Biochemist: The target is GrpE from Chlamydiota, with this sequence: MLKNKISKIQKSLNKNEKPEEIKDEQKKVKDEQIDYKDKYFRVLAELENMRKRMQKEKQETIKFAIENIICEFLPILDNFENAIKFSQTTSEEIKTWATGFKMIQSQFKDLLHNYGVVSFHSEGNQFDPSFHEAMEILETDEHQDGTILKEFIKGYKNENRTIRPAKVKVAKNKKNLNKEGNNHEKK

The starting design is a 63-residue minibinder: MPPLPPPGLSPEEVERYSERYFQEFKKIILEKYPDADEDDPEVSEFFKRLRKLFLAFFEAFFG

This is the structural model for those sequences.
């Protein structure tokens, strides 16, 4: 619709000078108004896009800060789990105190779940640097290369990233040189 | 952090001690993570849940 108006104005500019001088002046004023409105709406759209981007960046910063705070609590949760594990092998008095630890551990896990933070299983899986940190390496041929033999510290993740990697013991197959007892026959 | 109270607290004392511990912890955390803006609704909800956790702790072990 706007393009048709511009085309009509261009055609009248080409025909008559004296009546066209009056129409030319009106066309210039109208074109300036349309151009000014277009620039105005473009600035408004850019300001709105900037506002949305800044609000999104703020929300992401806050979510990341909460995730970091949660990460500070993970060693405390580890200590609760160790205390509960210890209580299963000790006296009835200590088992009674462990019931209180289990209650608090459960509520802490509920907090984690509300923020999408879950632990993941590591033992028996293949080592993945995105989820695991190798604390120990055992050179052995008794397991597939890269098999996680033991989890020392539980890992946690949310849908977007690893909050804390699991700290694990990893099987590493001996280099071909370590297997050369059998390979010496080939030489 | 304040010294822990003896067990056997009244319900009122449990609330008082849990709130005192929560506020000290919140202060330490906000100093460490200033991007956790207290006025943001998500941060406010996180600390509300954390406060309940502190209360449950004091109820379980000191109440």
């Amino acid at each position: 619709m706007l393009k048709n108006k511009i085309s009509k104005i261009q055609k009248s500019l080409n025909k008559n000078e004296k009546p066209e001088e009056i129409k030319d002046e009106q066309k210039k004023v109208k074109d300036e108004q349309i151009d000014y409105k277009d620039k105005y709406f473009r600035v408004l759209a850019e300001l709105e896009n900037m506002r949305k981007r800044m609000q999104k960046e703020k929300q992401e910063t806050i979510k990341f800060a909460i995730e970091n705070i949660i990460c500070e609590f993970l060693p405390i949760l580890d200590n609760f789990e160790n205390a509960i594990k210890f209580s299963q092998t000790t006296s009835e008095e200590i088992k009674t105190w462990a019931t209180g630890f289990k209650m608090i551990q459960s509520q802490f896990k509920d907090l984690l779940h509300n923020y999408g933070v879950v632990s993941f299983h590591s033992e028996g899986n293949q080592f993945d640097p995105s989820f695991h940190e190798a604390m120990e390496i055992l050179e052995t041929d008794e397991h597939q290369d890269g098999t996680i033999l033991k989890e020392f510290i539980k890992g946690y993740k949310n849908e977007n990233r690893t909050i804390r990697p699991a700290k694990v013991k990893v099987a590493k197959n001996k280099k071909n040189l370590n297997k050369e007892g059998n390979n010496h026959e080939k030489k | 952090m304040p010294p822990l109270p003896p067990p056997g607290l009244s319900p009122e004392e449990v609330e008082r001690y849990s709130e005192r511990y929560f506020q000290e912890f919140k202060k330490i955390i906000l100093e460490k993570y200033p991007d956790a803006d207290e006025d943001d609704p998500e941060v406010s909800e996180f600390f509300k849940r954390l406060r309940k956790l502190f209360l449950a702790f004091f109820e379980a072990f000191f109440g």

Where do they meet?

Structural biologist: On a helical, largely hydrophobic surface of GrpE that includes Ile62, Ile66, Ile69, Phe73, Phe101, Leu111 and Tyr115, along with the charged Glu72. The binder covers it with two helices and the loop between them. Every structure and every effect on binding here is computed, not measured.

Biochemist: The starting design is our baseline, and each mutant is compared with the best so far. What does proline in place of the binder's Ala56 do?

Structural biologist: Ala56, in the second helix, only grazes target Ile104 and Gln107. Predicted stability is essentially unchanged, so the baseline stays. Proline grazes the same pair. It often disrupts helices, but seems tolerated here.

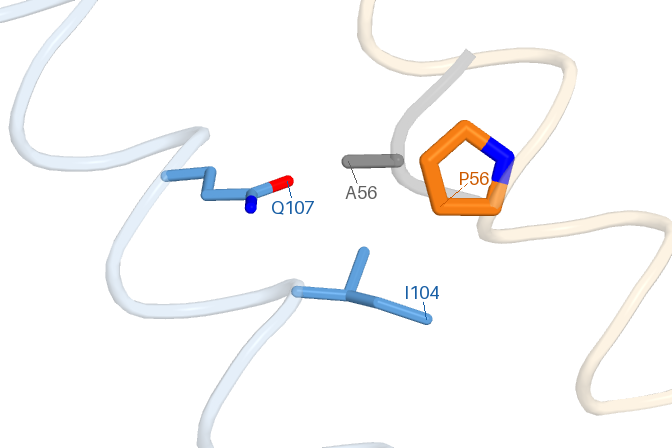
Proline in place of Ala56 near Ile104 and Gln107, with the old side chain gray, the new one orange and target residues blue. In every panel, a dashed line is a polar contact in that particular model; only those that persist from model to model count as bonds in the text.

Biochemist: And tyrosine in place of Phe25?

Structural biologist: Phe25, in the first helix, rests against target Phe73. This mutation is predicted to stabilize the complex, and becomes the baseline. Tyrosine keeps the aromatic contact, and binder Ile29 now also reaches Phe73, so slightly closer packing may explain the gain.

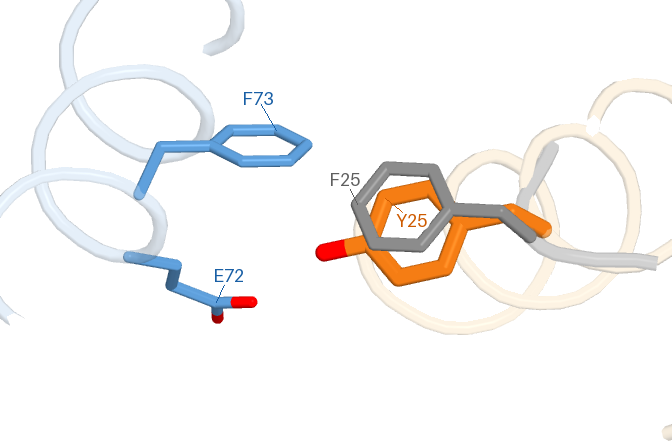
Tyrosine in place of Phe25, with target Glu72 and Phe73.

Biochemist: What about glutamine in place of Glu45, tyrosine in place of Phe46 and glutamate in place of Phe61?

Structural biologist: All are in the second helix. Glu45 brushes target Tyr115. Phe46 lies against Ile66, Ile69, Ile70 and Tyr115, while Phe61 covers Trp97, Gly100 and Phe101. The trio is predicted to destabilize the complex severely, and no reliable binding arrangement emerges. Putting a hydroxyl and a charge into hydrophobic patches could be costly, but I can't single out either.

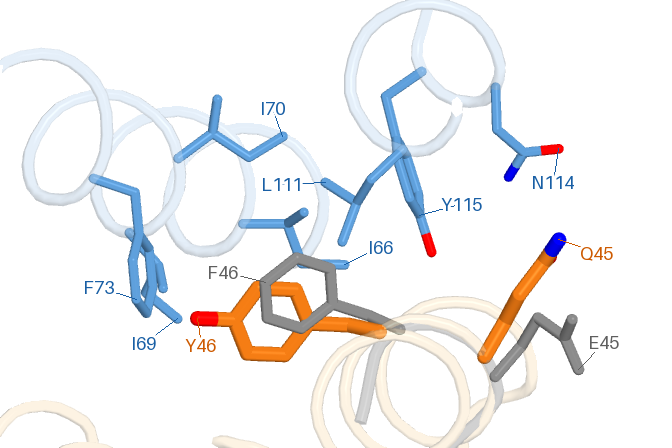
Tyrosine in place of Phe46 and glutamine in place of Glu45, overlaid on the baseline pose near target Ile66, Ile69, Ile70 and Tyr115.

Biochemist: Suppose we put lysine in place of Tyr33, methionine in place of Asp37 and alanine in place of Leu53.

Structural biologist: In the loop, Tyr33 contacts target Asn68 and Ile69 and hydrogen-bonds to Glu72, while Asp37 skims Lys58. Leu53, in the second helix, meets Gln107 and Phe108. The prediction is a far less stable complex, with no trustworthy placement of the binder. Losing both a ring and a leucine plausibly removes too much packing.

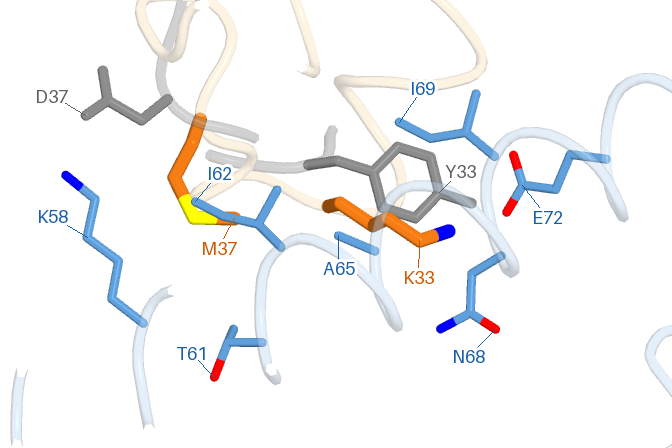
Lysine in place of Tyr33 and methionine in place of Asp37, with target Lys58, Asn68, Ile69 and Glu72.

Biochemist: How about methionine in place of Ala36 and tyrosine in place of Lys52?

Structural biologist: Loop residue Ala36 hardly reaches target Ala65 and Ile69, and Lys52, in the second helix, just brushes Gln107. The pair is predicted to stabilize the complex, and both carry forward. Met36 settles onto Ala65 and Ile69, while Tyr52 stays peripheral. Target Glu72 also trades its hydrogen bond from binder Tyr33 to Tyr25. Methionine filling a hydrophobic gap is an attractive explanation, though it isn't tested alone.

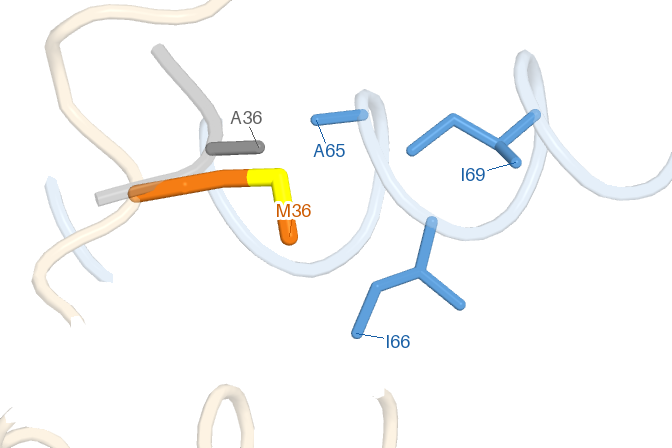
Methionine in place of Ala36, with target Ala65, Ile66 and Ile69.

Biochemist: What happens with alanine in place of Glu42 and histidine in place of Phe61?

Structural biologist: Glu42, early in the second helix, leans on target Ile62 and Ile66, and Phe61 now sits on Phe101 and Ile104. This mutant is predicted to destabilize the complex. Alanine makes only glancing contacts. Histidine keeps both partners and adds Trp97, but its polar ring may suit them less well. Either mutation could be responsible.

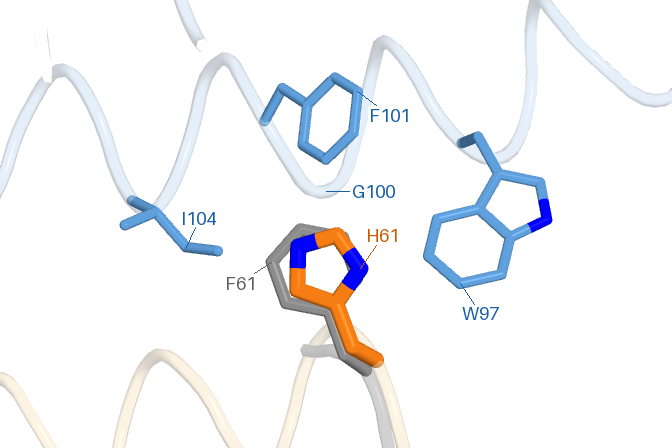
Histidine in place of Phe61, with target Trp97, Gly100, Phe101 and Ile104.

Biochemist: And leucine in place of Phe46, by itself?

Structural biologist: In this baseline, Phe46 contacts target Ile66, Ile69 and Tyr115, and its backbone hydrogen-bonds to Tyr115. That single mutation is predicted to destabilize the complex greatly. Leucine keeps the backbone bond but loses Ile69, and binder Tyr25 loses its bond to Glu72. Hydrophobicity alone seems insufficient: the broad, flat ring probably fills this space better.

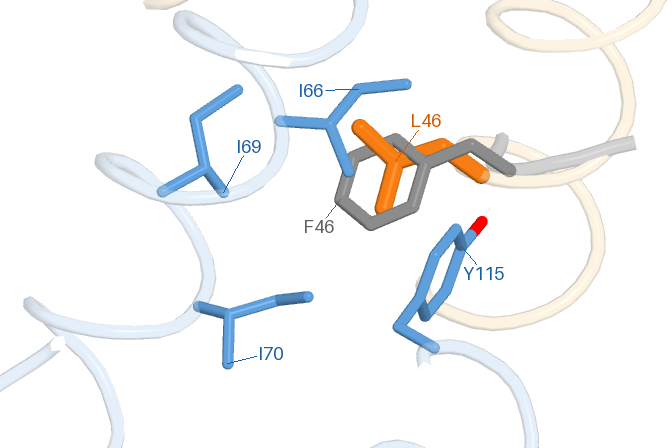
Leucine in place of Phe46, with target Ile66, Ile69, Ile70 and Tyr115.

Biochemist: What of arginine in place of Tyr25 with methionine in place of Phe46?

Structural biologist: Tyr25 touches target Phe73 and hydrogen-bonds to Glu72, and Phe46 has the contacts just described. Predicted stability falls sharply, and the binder's position becomes uncertain. Two aromatic rings leave the interface together, so their separate costs are unknown.

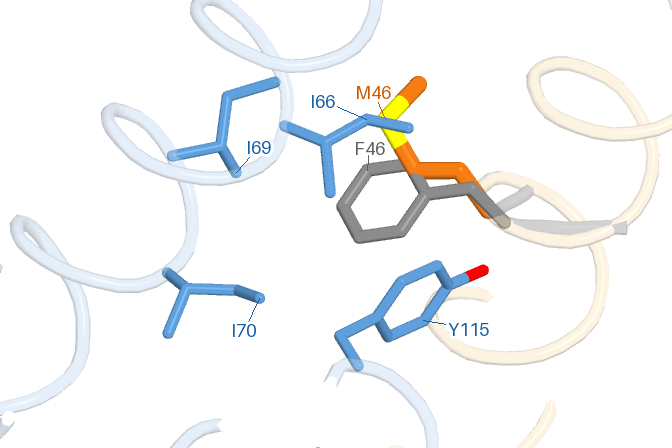
Methionine in place of Phe46, overlaid on the baseline pose with target Ile66, Ile69, Ile70 and Tyr115.

Biochemist: Take glutamate in place of Tyr17, phenylalanine in place of Ile28 and threonine in place of Phe57.

Structural biologist: Tyr17 and Ile28, in the first helix, have no persistent target contact. Phe57, in the second, meets target Phe80. Together the mutations are predicted to destabilize the complex substantially. Threonine loses Phe80 and merely grazes Ile104. That lost aromatic contact is a likely cause, although the other two, still off the interface, could disturb the binder's fold.

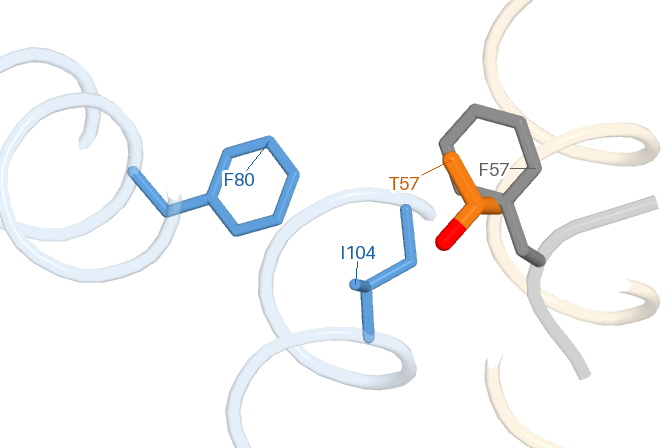
Threonine in place of Phe57, with target Phe80 and Ile104.

Biochemist: What about tryptophan in place of Tyr25, methionine in place of Ile29 and valine in place of Glu42?

Structural biologist: On the target, Tyr25 engages Glu72 and Phe73, Ile29 touches Ile69, and Glu42 touches Ile62 and Ile66. This combination is predicted to stabilize the complex, giving a new baseline. Trp25 spans Ile69 and Phe73, Met29 keeps Ile69, and Val42 keeps only Ile62. Binder Tyr33 regains its bond to Glu72, and Phe46 reaches Ile70 again. The larger ring may help by covering more hydrophobic surface, but it isn't isolated.

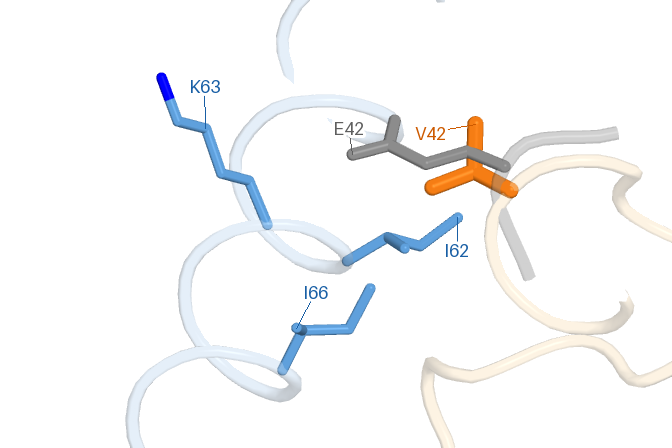
Valine in place of Glu42, with target Ile62, Lys63 and Ile66.

Biochemist: From there, tyrosine in place of Trp25 and leucine in place of Phe46?

Structural biologist: Trp25 covers target Ile69 and Phe73, and Phe46 contacts Ile66, Ile69, Ile70 and Tyr115. The complex is predicted to be much less stable, with no dependable docking arrangement. Both side chains shrink, and the result fits the earlier cost of leucine alone.

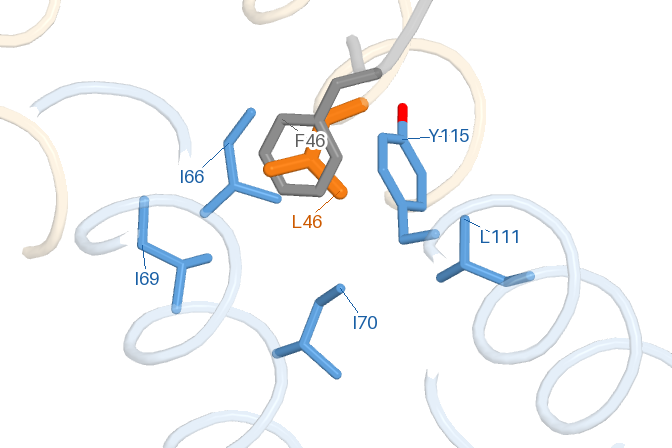
Leucine in place of Phe46, with target Ile66, Ile69, Ile70, Leu111 and Tyr115.

Biochemist: And leucine in place of Glu45?

Structural biologist: Glu45 has only a light contact with target Tyr115. The mutation is predicted to leave stability about where it was, and isn't kept. Leucine is just as marginal, suggesting an undemanding edge position, although binder Arg49 gains a hydrogen bond to Tyr115.

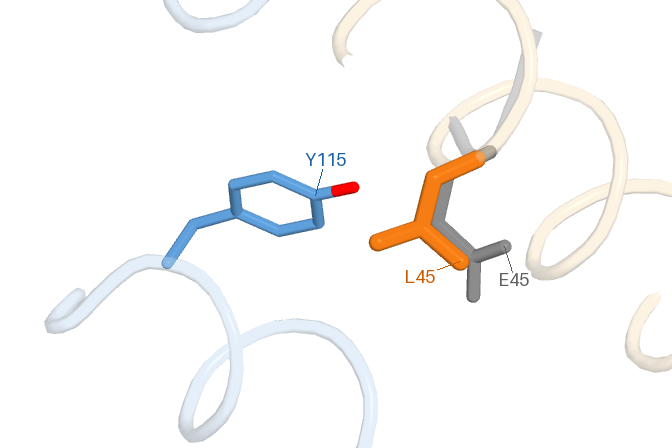
Leucine in place of Glu45, beside target Tyr115.

Biochemist: What if we combine tyrosine in place of Trp25, glutamate in place of Val42 and leucine in place of Phe46?

Structural biologist: Val42 rests on target Ile62, while the two rings share Ile69 and cover its hydrophobic neighbors. A large destabilization is predicted. Tyr25 loses Ile69 and Leu46 loses Ile70. Backbone hydrogen bonds from Glu42 and Leu46 to target Tyr115 apparently can't make up for the thinner packing.

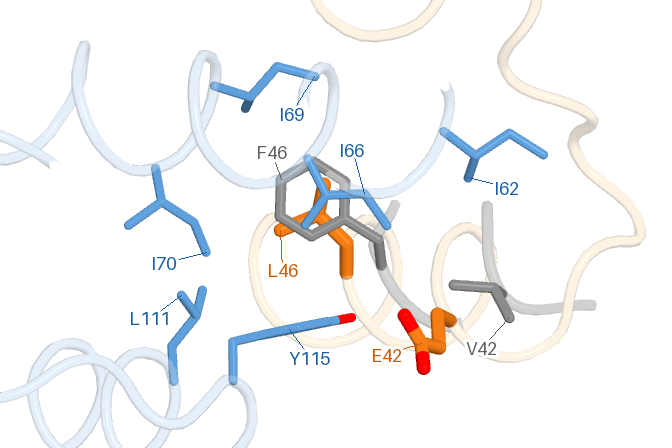
Leucine in place of Phe46 and glutamate in place of Val42, with target Ile62, Ile66, Ile69, Ile70 and Tyr115.

Biochemist: How about leucine in place of Trp25, alanine in place of Val43 and lysine in place of Arg49?

Structural biologist: Trp25 bridges target Ile69 and Phe73. In the second helix, Val43 touches Ile62, and Arg49 lies along Leu111, Asn114 and Tyr115. These mutations are predicted to destabilize the complex. Leu25 loses Ile69, Ala43 only skims Ile62 and Ile66, and Lys49 loses Tyr115. Each covers less surface, so the cost may be shared.

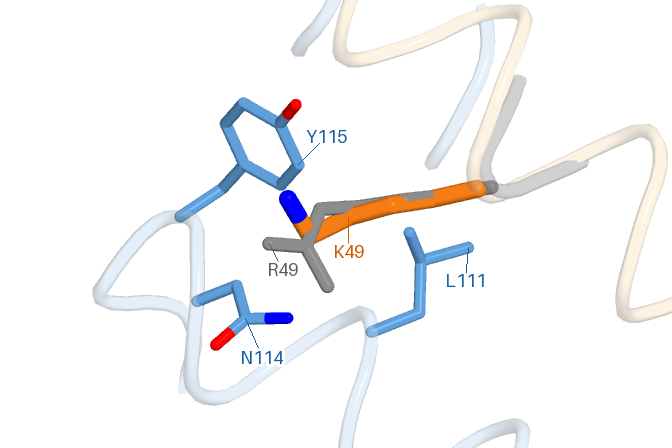
Lysine in place of Arg49, with target Leu111, Asn114 and Tyr115.

Biochemist: And glutamate in place of Val42 alone?

Structural biologist: Valine's packing partner is target Ile62. Predicted stability hardly moves, and the baseline stands. Glutamate contacts Ile62 and Ile66, presumably through its carbon chain. This suggests the earlier three-mutation gain owes more to Trp25, Met29 or both than to valine.

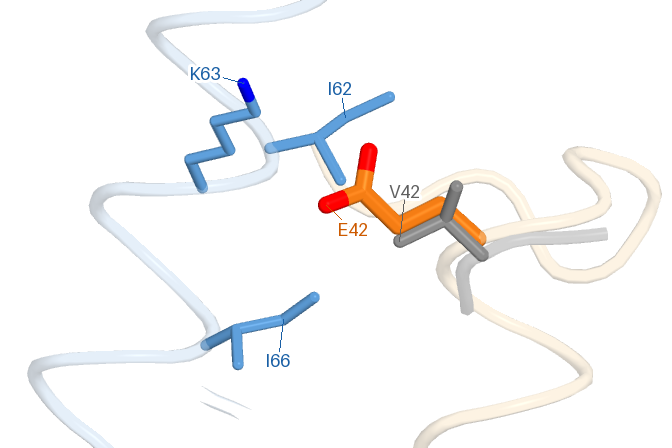
Glutamate in place of Val42, with target Ile62, Lys63 and Ile66.

Biochemist: What about glutamate in place of Val42 together with leucine in place of Phe46?

Structural biologist: Val42 sits on target Ile62, and Phe46 on Ile66, Ile69, Ile70 and Tyr115. The pair is predicted to destabilize the complex strongly. Glu42 makes only faint contacts, Leu46 loses Ile70, and binder Val43 and Arg49 lose packing too. Since glutamate alone is neutral, leucine is the likely cause, even with Trp25 present.

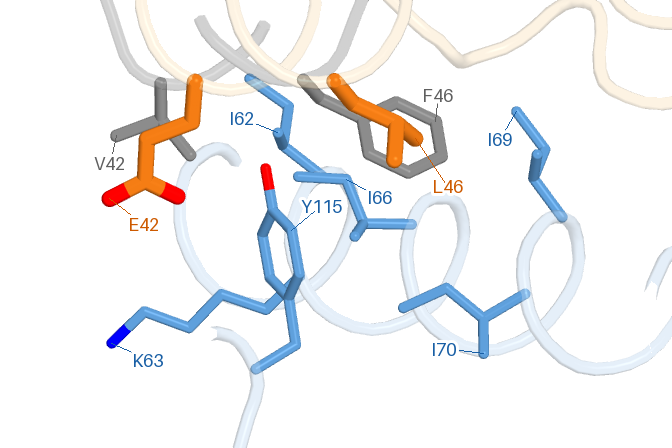
Leucine in place of Phe46 and glutamate in place of Val42, with target Ile62, Ile66, Ile69, Ile70 and Tyr115.

Biochemist: Which design comes out best?

Structural biologist: The one carrying Trp25, Met29, Met36, Val42 and Tyr52. It is predicted to form a far more stable complex than the starting design, with a confidently modelled interface. Its sequence is: MPPLPPPGLSPEEVERYSERYFQEWKKIMLEKYPDMDEDDPVVSEFFKRLRYLFLAFFEAFFG

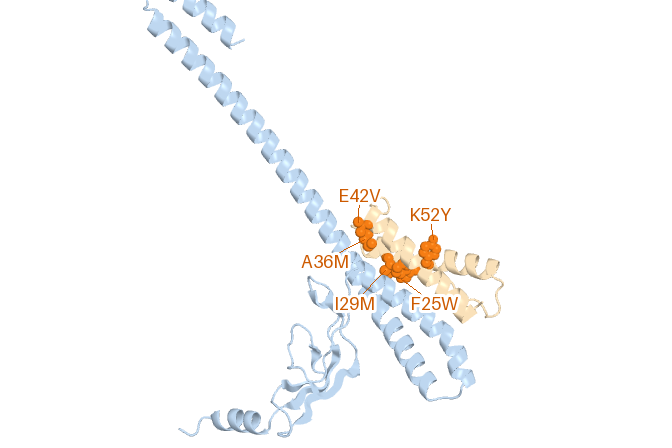
The final complex, with the target pale blue, the binder pale orange and side chains that differ from the start as orange spheres.

Biochemist: So what does this target want from a binder?

Structural biologist: The predictions favor broad hydrophobic coverage. The clearest preference is phenylalanine at binder position 46, against target Ile66, Ile69, Ile70 and Tyr115. They also favor a large aromatic at 25, over Ile69 and Phe73, and methionine at 36 probably helps by covering Ala65 and Ile69.

With evidence only from combined mutations, they favor keeping binder Phe57 and Phe61 against target Phe80 and Ile104, Leu53 against Phe108, Arg49 along Leu111 and Tyr115, and Tyr33 bonded to Glu72. The best design also has salt bridges from binder Lys32 to target Glu72 and from binder Asp37 to target Lys58. Positions 42, 45 and 56 tolerate the single mutations tried. Avoid leucine at 46, and be wary of smaller or more polar replacements for the packed rings.